# Substitutions in a nanobody against a bacterial PTS HPr protein

The target was a bacterial protein, or one domain of it, annotated as a PTS HPr component phosphorylation site: MTTEKILLASVNDVKDFVSAVTTANCDIDIAADRYVIDAKSIMGIFSLDLSKPLELRINSSDANEVDAVRQKISKFIIKD

The starting nanobody was: EVQLVESGGGLVQAGGSLRLSCVASGIISDDTVMAWYRQPPGNERDWVATIFEELTTYADSVKGRFTVSRDNAKNTLYLQMNSLEPEDTATYYCWDLNKRIWGQGTLVTVSS

Predicted starting complex, target first:
């Protein structure tokens, strides 16, 4: 499982993000505080506190698959 | 310059009802996500309810008691709060996702 810290700053960010992760064959989750939701569910994401950064969880052991997802969502990844 | 101003808070007895309003100085449209949050005294801000177009979602603790709605003609977001409990005591904030702005908050105190 690979994790990334992301920020979804607008409705368009959320729409673009969901479109990108929906193309992945692996399960992808978002964790926020005590909630874990399916990253491919747009209404699930809208129920999270989007004022704060979120934890993205890419549930794959295939490094190529993880890298492909990471590249598709790279503009949402925030650095420490 | 867009601002959000909450109102409608106050002191109410348990079991009572209040309707909160959030008025925007700019245009509210169906293409944004608006939400209500609350901050209980001494605690972090918690999500309460979200509206996007005609879709609504609620935190488990308020389902069946609270209703979020909006009136785009008045640039106003509403939160109807019924069957209030002391645990609902908090400052209530509205939030606009696209503008990433908060209102100043309105205090709701529910007495037993």
């Amino acid at each position: 499982m690979t994790t990334e810290k992301i920020l979804l700053a607008s409705v368009n960010d959320v729409k673009d993000f969901v479109s990108a992760v929906t193309t992945a064959n692996c399960d992808i989750d978002i964790a926020a505080d005590r909630y874990v939701i399916d990253a491919k569910s747009i209404m699930g994401i809208f129920s999270l506190d989007l004022s704060k950064p979120l934890e993205l969880r890419i549930n794959s052991s295939d490094a190529n698959e993880v890298d492909a997802v990471r590249q598709k969502i790279s503009k949402f990844i925030i650095k420490d | 310059e867009v601002q959000l101003v909450e109102s409608g808070g106050g002191l109410v007895q348990a079991g009572g009802s209040l309707r909160l309003s959030c008025v925007a100085s700019g245009i509210i449209s169906d293409d944004t996500v608006m939400a209500w949050y609350r901050q209980p005294p001494g605690n972090e801000r918690d999500w309460v309810a979200t509206i996007f177009e005609e879709l609504t979602t609620y935190a488990d603790s308020v389902k069946g008691r609270f209703t979020v709605s909006r009136d785009n003609a008045k640039n106003t977001l509403y939160l109807q709060m019924n069957s209030l409990e002391p645990e609902d005591t908090a400052t209530y904030y509205c939030w606009d996702l696209n503008k990433r702005i908060w209102g100043q908050g309105t205090l709701v105190t529910v007495s037993s």

Numbering runs sequentially along each chain, without an antibody scheme. Every structure and binding effect described here was computed, not measured.

The site comprised target V11, K15, I42, M43, G44, F46 and S47 in helices, with A9 and L50 in loops. At the start, nanobody V33 in CDR1 and F52 in CDR2 lay against target V11 and F46, while CDR3 ran along target residues 9–11, L50 and S51. From the nanobody framework, W47 touched target S47 and Y37 touched target D49. Each candidate was built on the working design, the best up to that point.

## 1. F52D/R100G

Relative to the starting design, F52D/R100G weakened the predicted interaction. F52 had covered target V11 and F46, and R100 in CDR3 had hydrogen-bonded to the target backbone at A9, L50 and S51. The candidate could not be placed reliably. Putting a carboxylate on a nonpolar patch and removing the arginine side chain could each have been costly. Neither was kept.

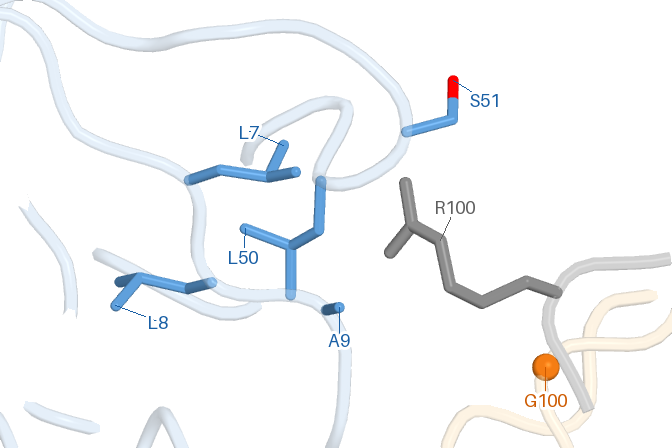
R100G beside target A9, L50 and S51, with the old side chain in gray, the new in orange and target residues in blue. Here and below, any dashes link polar atoms that lie close in one sampled model; the text follows the consensus of the predictions, so the two can differ.

## 2. W95Q/L97I

Binding after W95Q/L97I was predicted to be weaker. In CDR3, W95 had rested on target S51, and L97 on target S10, V11 and L50. No dependable arrangement emerged for the variant. Glutamine lacks the indole's broad face and isoleucine branches closer to the backbone, so either may have spoiled the fit. The starting design stayed.

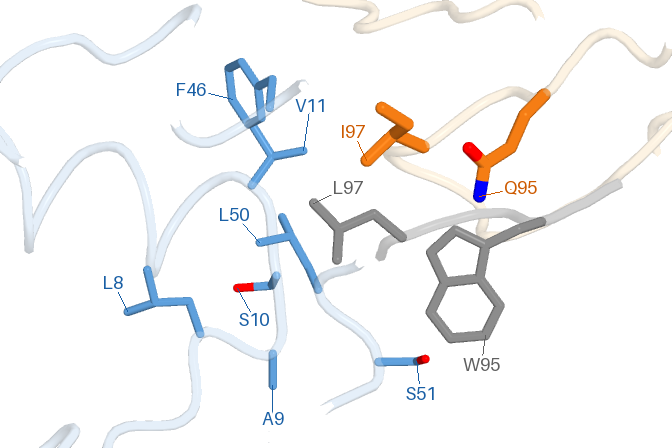
W95Q/L97I with target S10, V11, L50 and S51.

## 3. F52W

The F52W variant seemed, in the model, to bind more strongly than the starting design. The larger CDR2 ring kept target V11 and F46 and also reached K15 and I42. Nanobody T57 gained a hydrogen bond to the target F46 backbone, and W95 and L97 picked up target L50 and A9, respectively, although T50 and N98 lost some packing. The indole probably covered this largely nonpolar surface more fully. This became the working design.

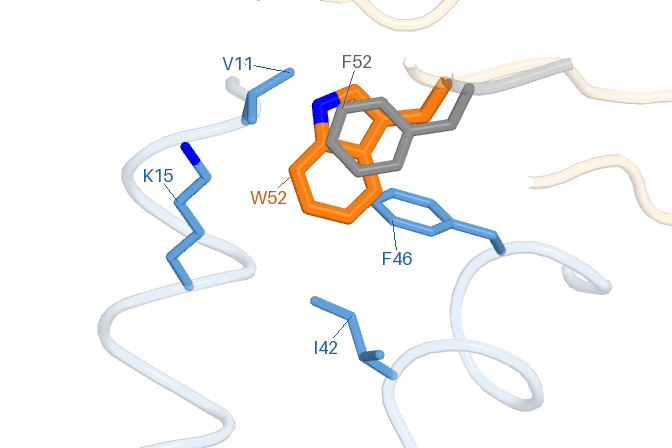
F52W with target V11, K15, I42 and F46.

## 4. E53Q

Next to the working design, the E53Q variant was predicted to bind about equally well. Neither side chain at this CDR2 position held a steady contact, yet the nanobody shifted. W52 traded target V11 for M43, T50 hydrogen-bonded to target S47, L97 met target F46, and Y37 left target D49. Gains and losses apparently balanced, and E53 was retained.

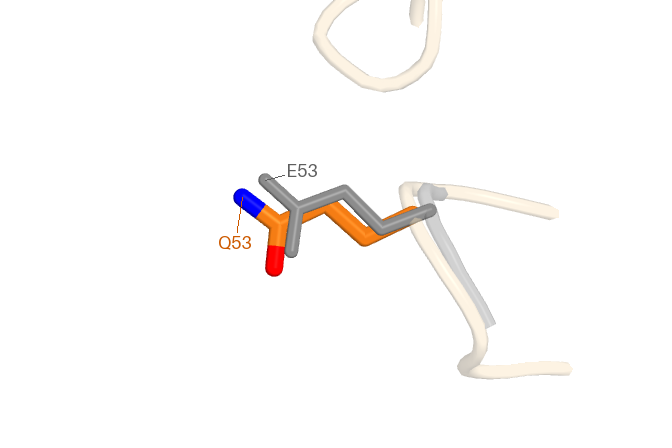
E53Q, with the old binder laid onto the new pose and no target residue near enough to draw.

## 5. D31Q

D31Q rendered the nanobody a less potent binder in the prediction. D31 in CDR1 had formed a salt bridge with target K15, which glutamine reduced to a hydrogen bond. Nanobody T50 regained target F46, but W95 and L97 lost target L50 and A9, respectively. The lysine likely preferred a charged partner, and D31 stayed.

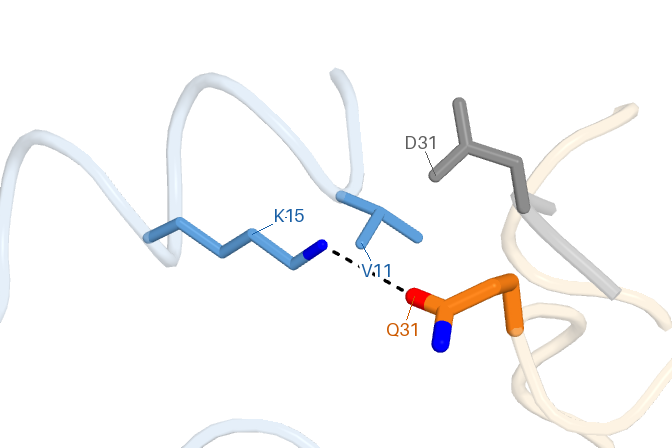
D31Q with target V11 and K15.

## 6. T50V

Relative to the working design, T50V left the computed interaction about as strong as before. T50 in CDR2 had only grazed target F46, whereas valine nestled against M43, F46 and S47. The nanobody shifted, bringing W52 and T57 onto target M43 and L97 onto target F46, while Y37 lost target D49 and W52 lost target V11. The added packing may only have offset those losses, and the substitution was dropped.

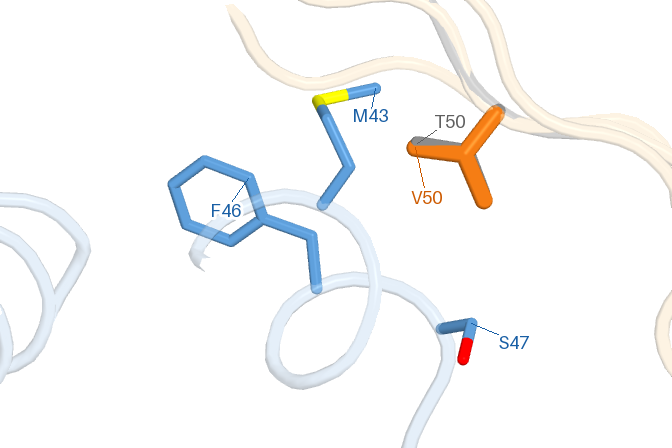
T50V with target M43, F46 and S47, the old binder laid onto the new pose.

## 7. L55E/T57L

Binding after L55E/T57L was predicted to be stronger. In CDR2, L55 had touched target M43 and F46, and T57 had lain on target F46 and S47, hydrogen-bonding to the F46 backbone. Both new side chains packed on target M43. As the nanobody shifted, T50 and W52 joined them there and T50 hydrogen-bonded to target S47, at the expense of Y37 on target D49 and W52 on target V11.

Similar shifts had brought no gain in candidates 4 and 6, so closer enclosure of the methionine by leucine and the glutamate's aliphatic stem may have made the difference. The substitutions could not be credited separately, and both were carried forward.

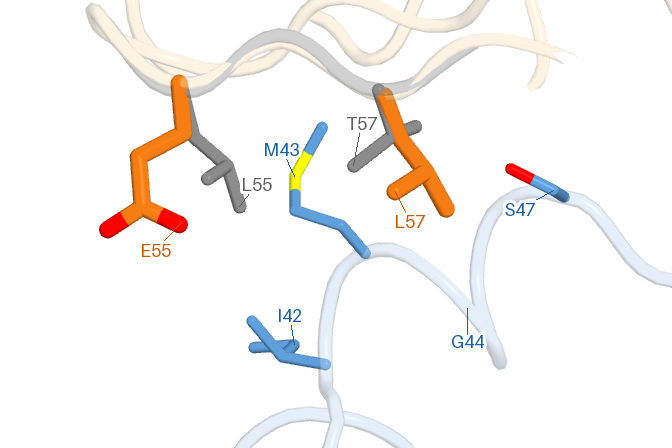
L55E/T57L with target I42, M43, G44 and S47, the old binder laid onto the new pose.

## 8. L97M

The L97M variant appeared in the model to bind about as strongly as the working design. Leucine had packed on target F46 and L50, and methionine added V11. This nonpolar patch seemed to accept either side chain, perhaps because methionine's extra reach was offset by the cost of ordering it. L97 remained.

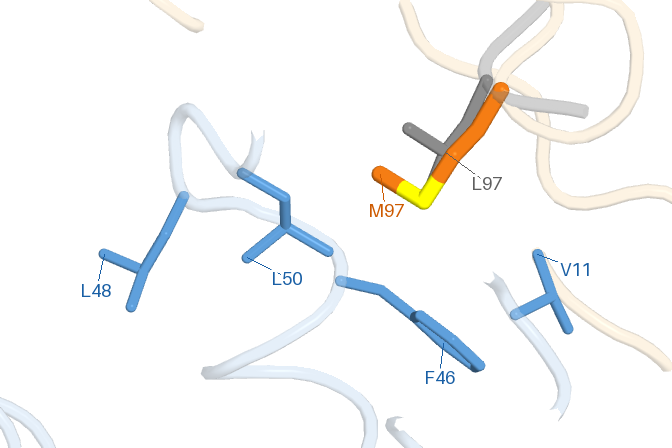
L97M with target V11, F46 and L50.

## 9. T50Y/L57T

Next to the working design, the T50Y/L57T variant was predicted to bind far worse. Both original CDR2 residues had touched target M43, and T50 had hydrogen-bonded to target S47. The variant found no convincing placement. Threonine had been tolerated at 57 earlier, which cast suspicion on tyrosine's bulk at 50, though losing the leucine may also have hurt. Both were discarded.

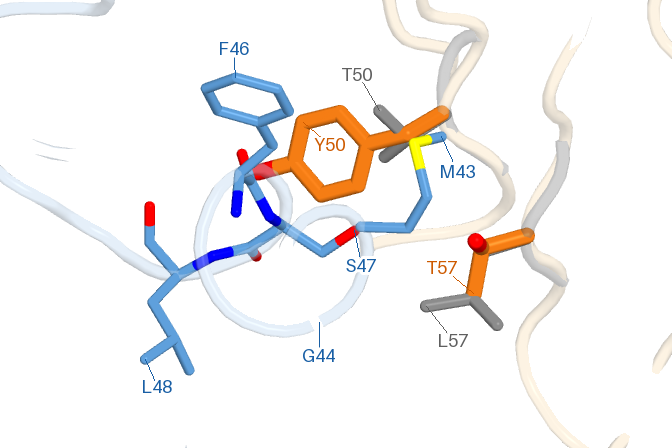
T50Y/L57T with target M43, F46 and S47, the variant laid onto the earlier design's pose.

## 10. R100K

R100K made the nanobody a more potent binder by prediction. By this stage, R100 in CDR3 hydrogen-bonded to the target only at the A9 backbone, and lysine did the same. Both are long, positive donors suited to a backbone carbonyl, so the contacts did not explain the gain. K100 entered the working design.

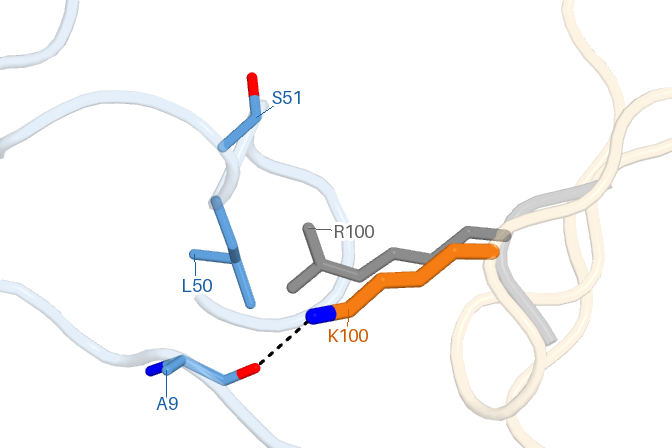
R100K with target A9, L50 and S51.

## 11. W52R/N98D

Relative to the working design, W52R/N98D made the modelled interaction far weaker. W52 had spanned target K15, I42, M43 and F46, and N98 in CDR3 had touched target V11. The resulting complex was too uncertain to read. Both substitutions brought charge to mostly nonpolar surface, and arginine may also have been repelled by target K15. Neither was adopted.

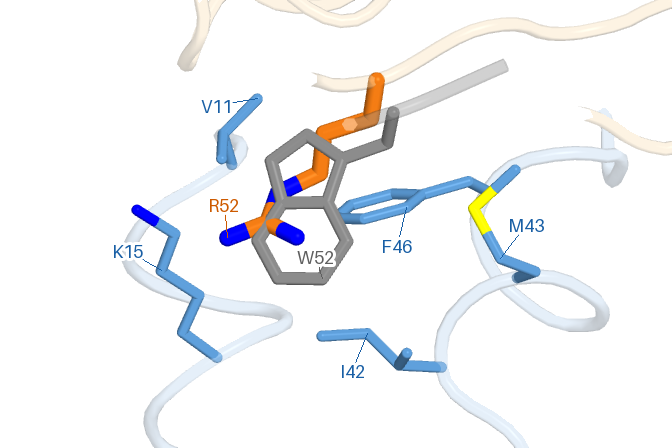
W52R with target K15, I42, M43 and F46.

## 12. L97A/N98V

Binding after L97A/N98V was expected to be far weaker. In CDR3, L97 had by then contacted target V11, F46 and L50, with N98 also on V11. No trustworthy binding mode was found. Alanine probably left the hydrophobic patch uncovered, although valine at 98 could also have disturbed the loop. The working design stood.

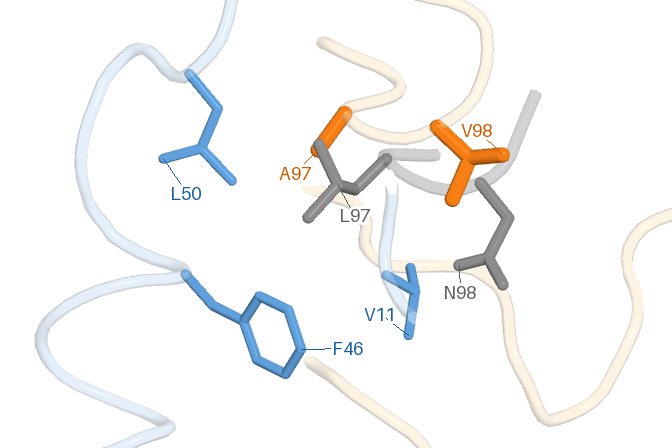
L97A/N98V with target V11, F46 and L50.

## 13. T50V

On this later background, the T50V variant seemed in the model to bind less strongly than the working design. Threonine had packed on target M43 and hydrogen-bonded to target S47, whereas valine touched only F46. A new hydrogen bond from framework D46 to target Y35 did not compensate. Unlike in candidate 6, the threonine hydroxyl had a target partner to lose, which probably explained the different result. T50 stayed.

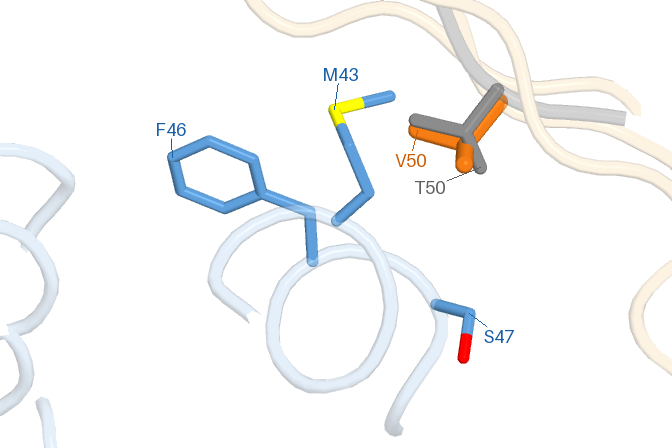
T50V with target M43, F46 and S47.

## 14. D31Y/L57I

Next to the working design, the D31Y/L57I variant was computed to bind far worse. D31 had paired with target K15, and L57 had rested on target M43. The variant's position on the target was unresolved. Loss of the salt bridge was a plausible cause, given D31Q, but isoleucine's different branching was never tested alone. Both were set aside.

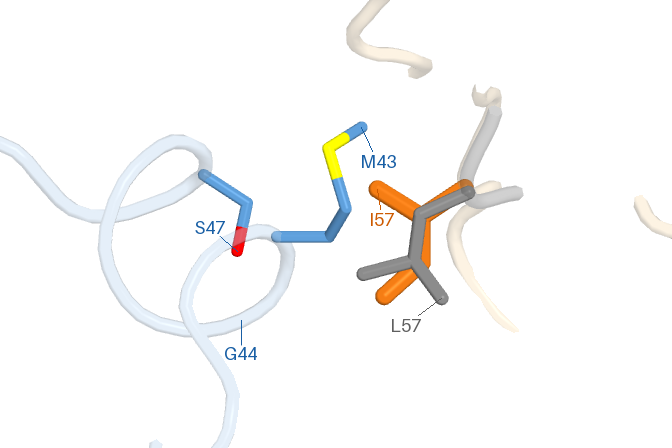
L57I with target M43, G44 and S47.

## 15. S29T/K99R

S29T/K99R rendered the nanobody more potent in predicted binding. Neither position 29 in CDR1 nor 99 in CDR3 made a steady target contact before or after. An effect on loop conformation was conceivable, but the contacts offered no explanation. The pair was carried forward.

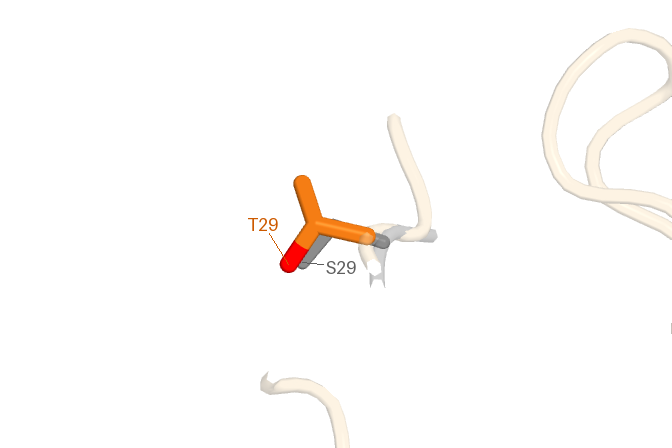
S29T, with no target residue close enough to draw.

## 16. T50V/E54D

Relative to the working design, T50V/E54D weakened the predicted interaction. Valine kept the packing on target M43 but could not hydrogen-bond to target S47. Position 54 in CDR2 had no persistent contact with either acidic side chain. The missing hydroxyl was the likelier cause, in line with candidate 13, and neither substitution was kept.

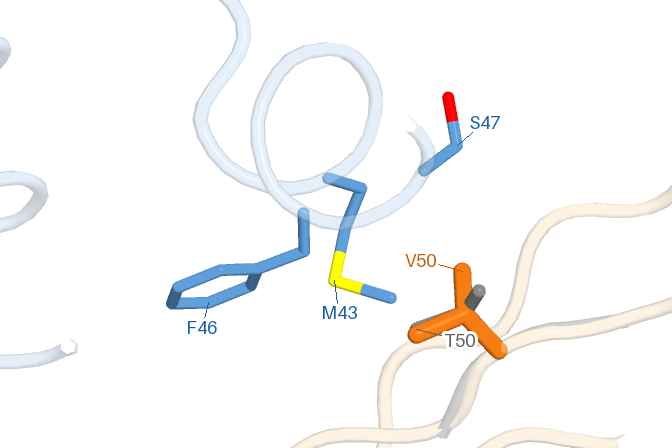
T50V with target M43, F46 and S47.

## The best design

The best design was candidate 15, carrying S29T/F52W/L55E/T57L/K99R/R100K. It was predicted to bind far better than the start, with a confidently modelled interface.

Its sequence was: EVQLVESGGGLVQAGGSLRLSCVASGIITDDTVMAWYRQPPGNERDWVATIWEEETLYADSVKGRFTVSRDNAKNTLYLQMNSLEPEDTATYYCWDLNRKIWGQGTLVTVSS

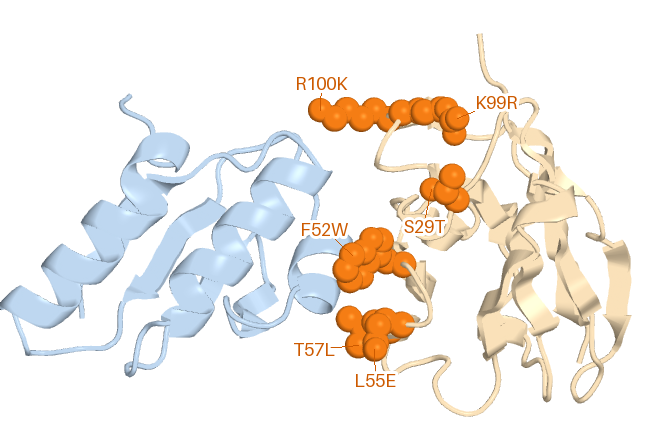
The final complex, with the target in pale blue, the binder in pale orange and side chains that differ from the start as orange spheres.

## What this target wants from a binder

The predictions favored broad cover of the target's nonpolar patch. Tryptophan at nanobody position 52 spanned target K15, I42, M43 and F46, while leucine at 97, or methionine about equally, covered target V11, F46 and L50. Nanobody V33 added packing on target V11 and F46, and W47 on target S47. The nanobody's E55 and L57, favored as a pair, gathered around target M43.

At the edges, the predictions favored matched polar groups on the nanobody: aspartate at 31 for target K15, threonine at 50 once its hydroxyl could reach target S47, and lysine at 100 for the target A9 backbone. T29 and R99 were favored together, without an evident structural reason.

The substitutions to avoid on the nanobody were neutralizing 31 and removing the engaged hydroxyl at 50. Charge at 52, bulk at 50 and a short side chain at 97 also looked unfavorable, though each was tried only alongside another substitution.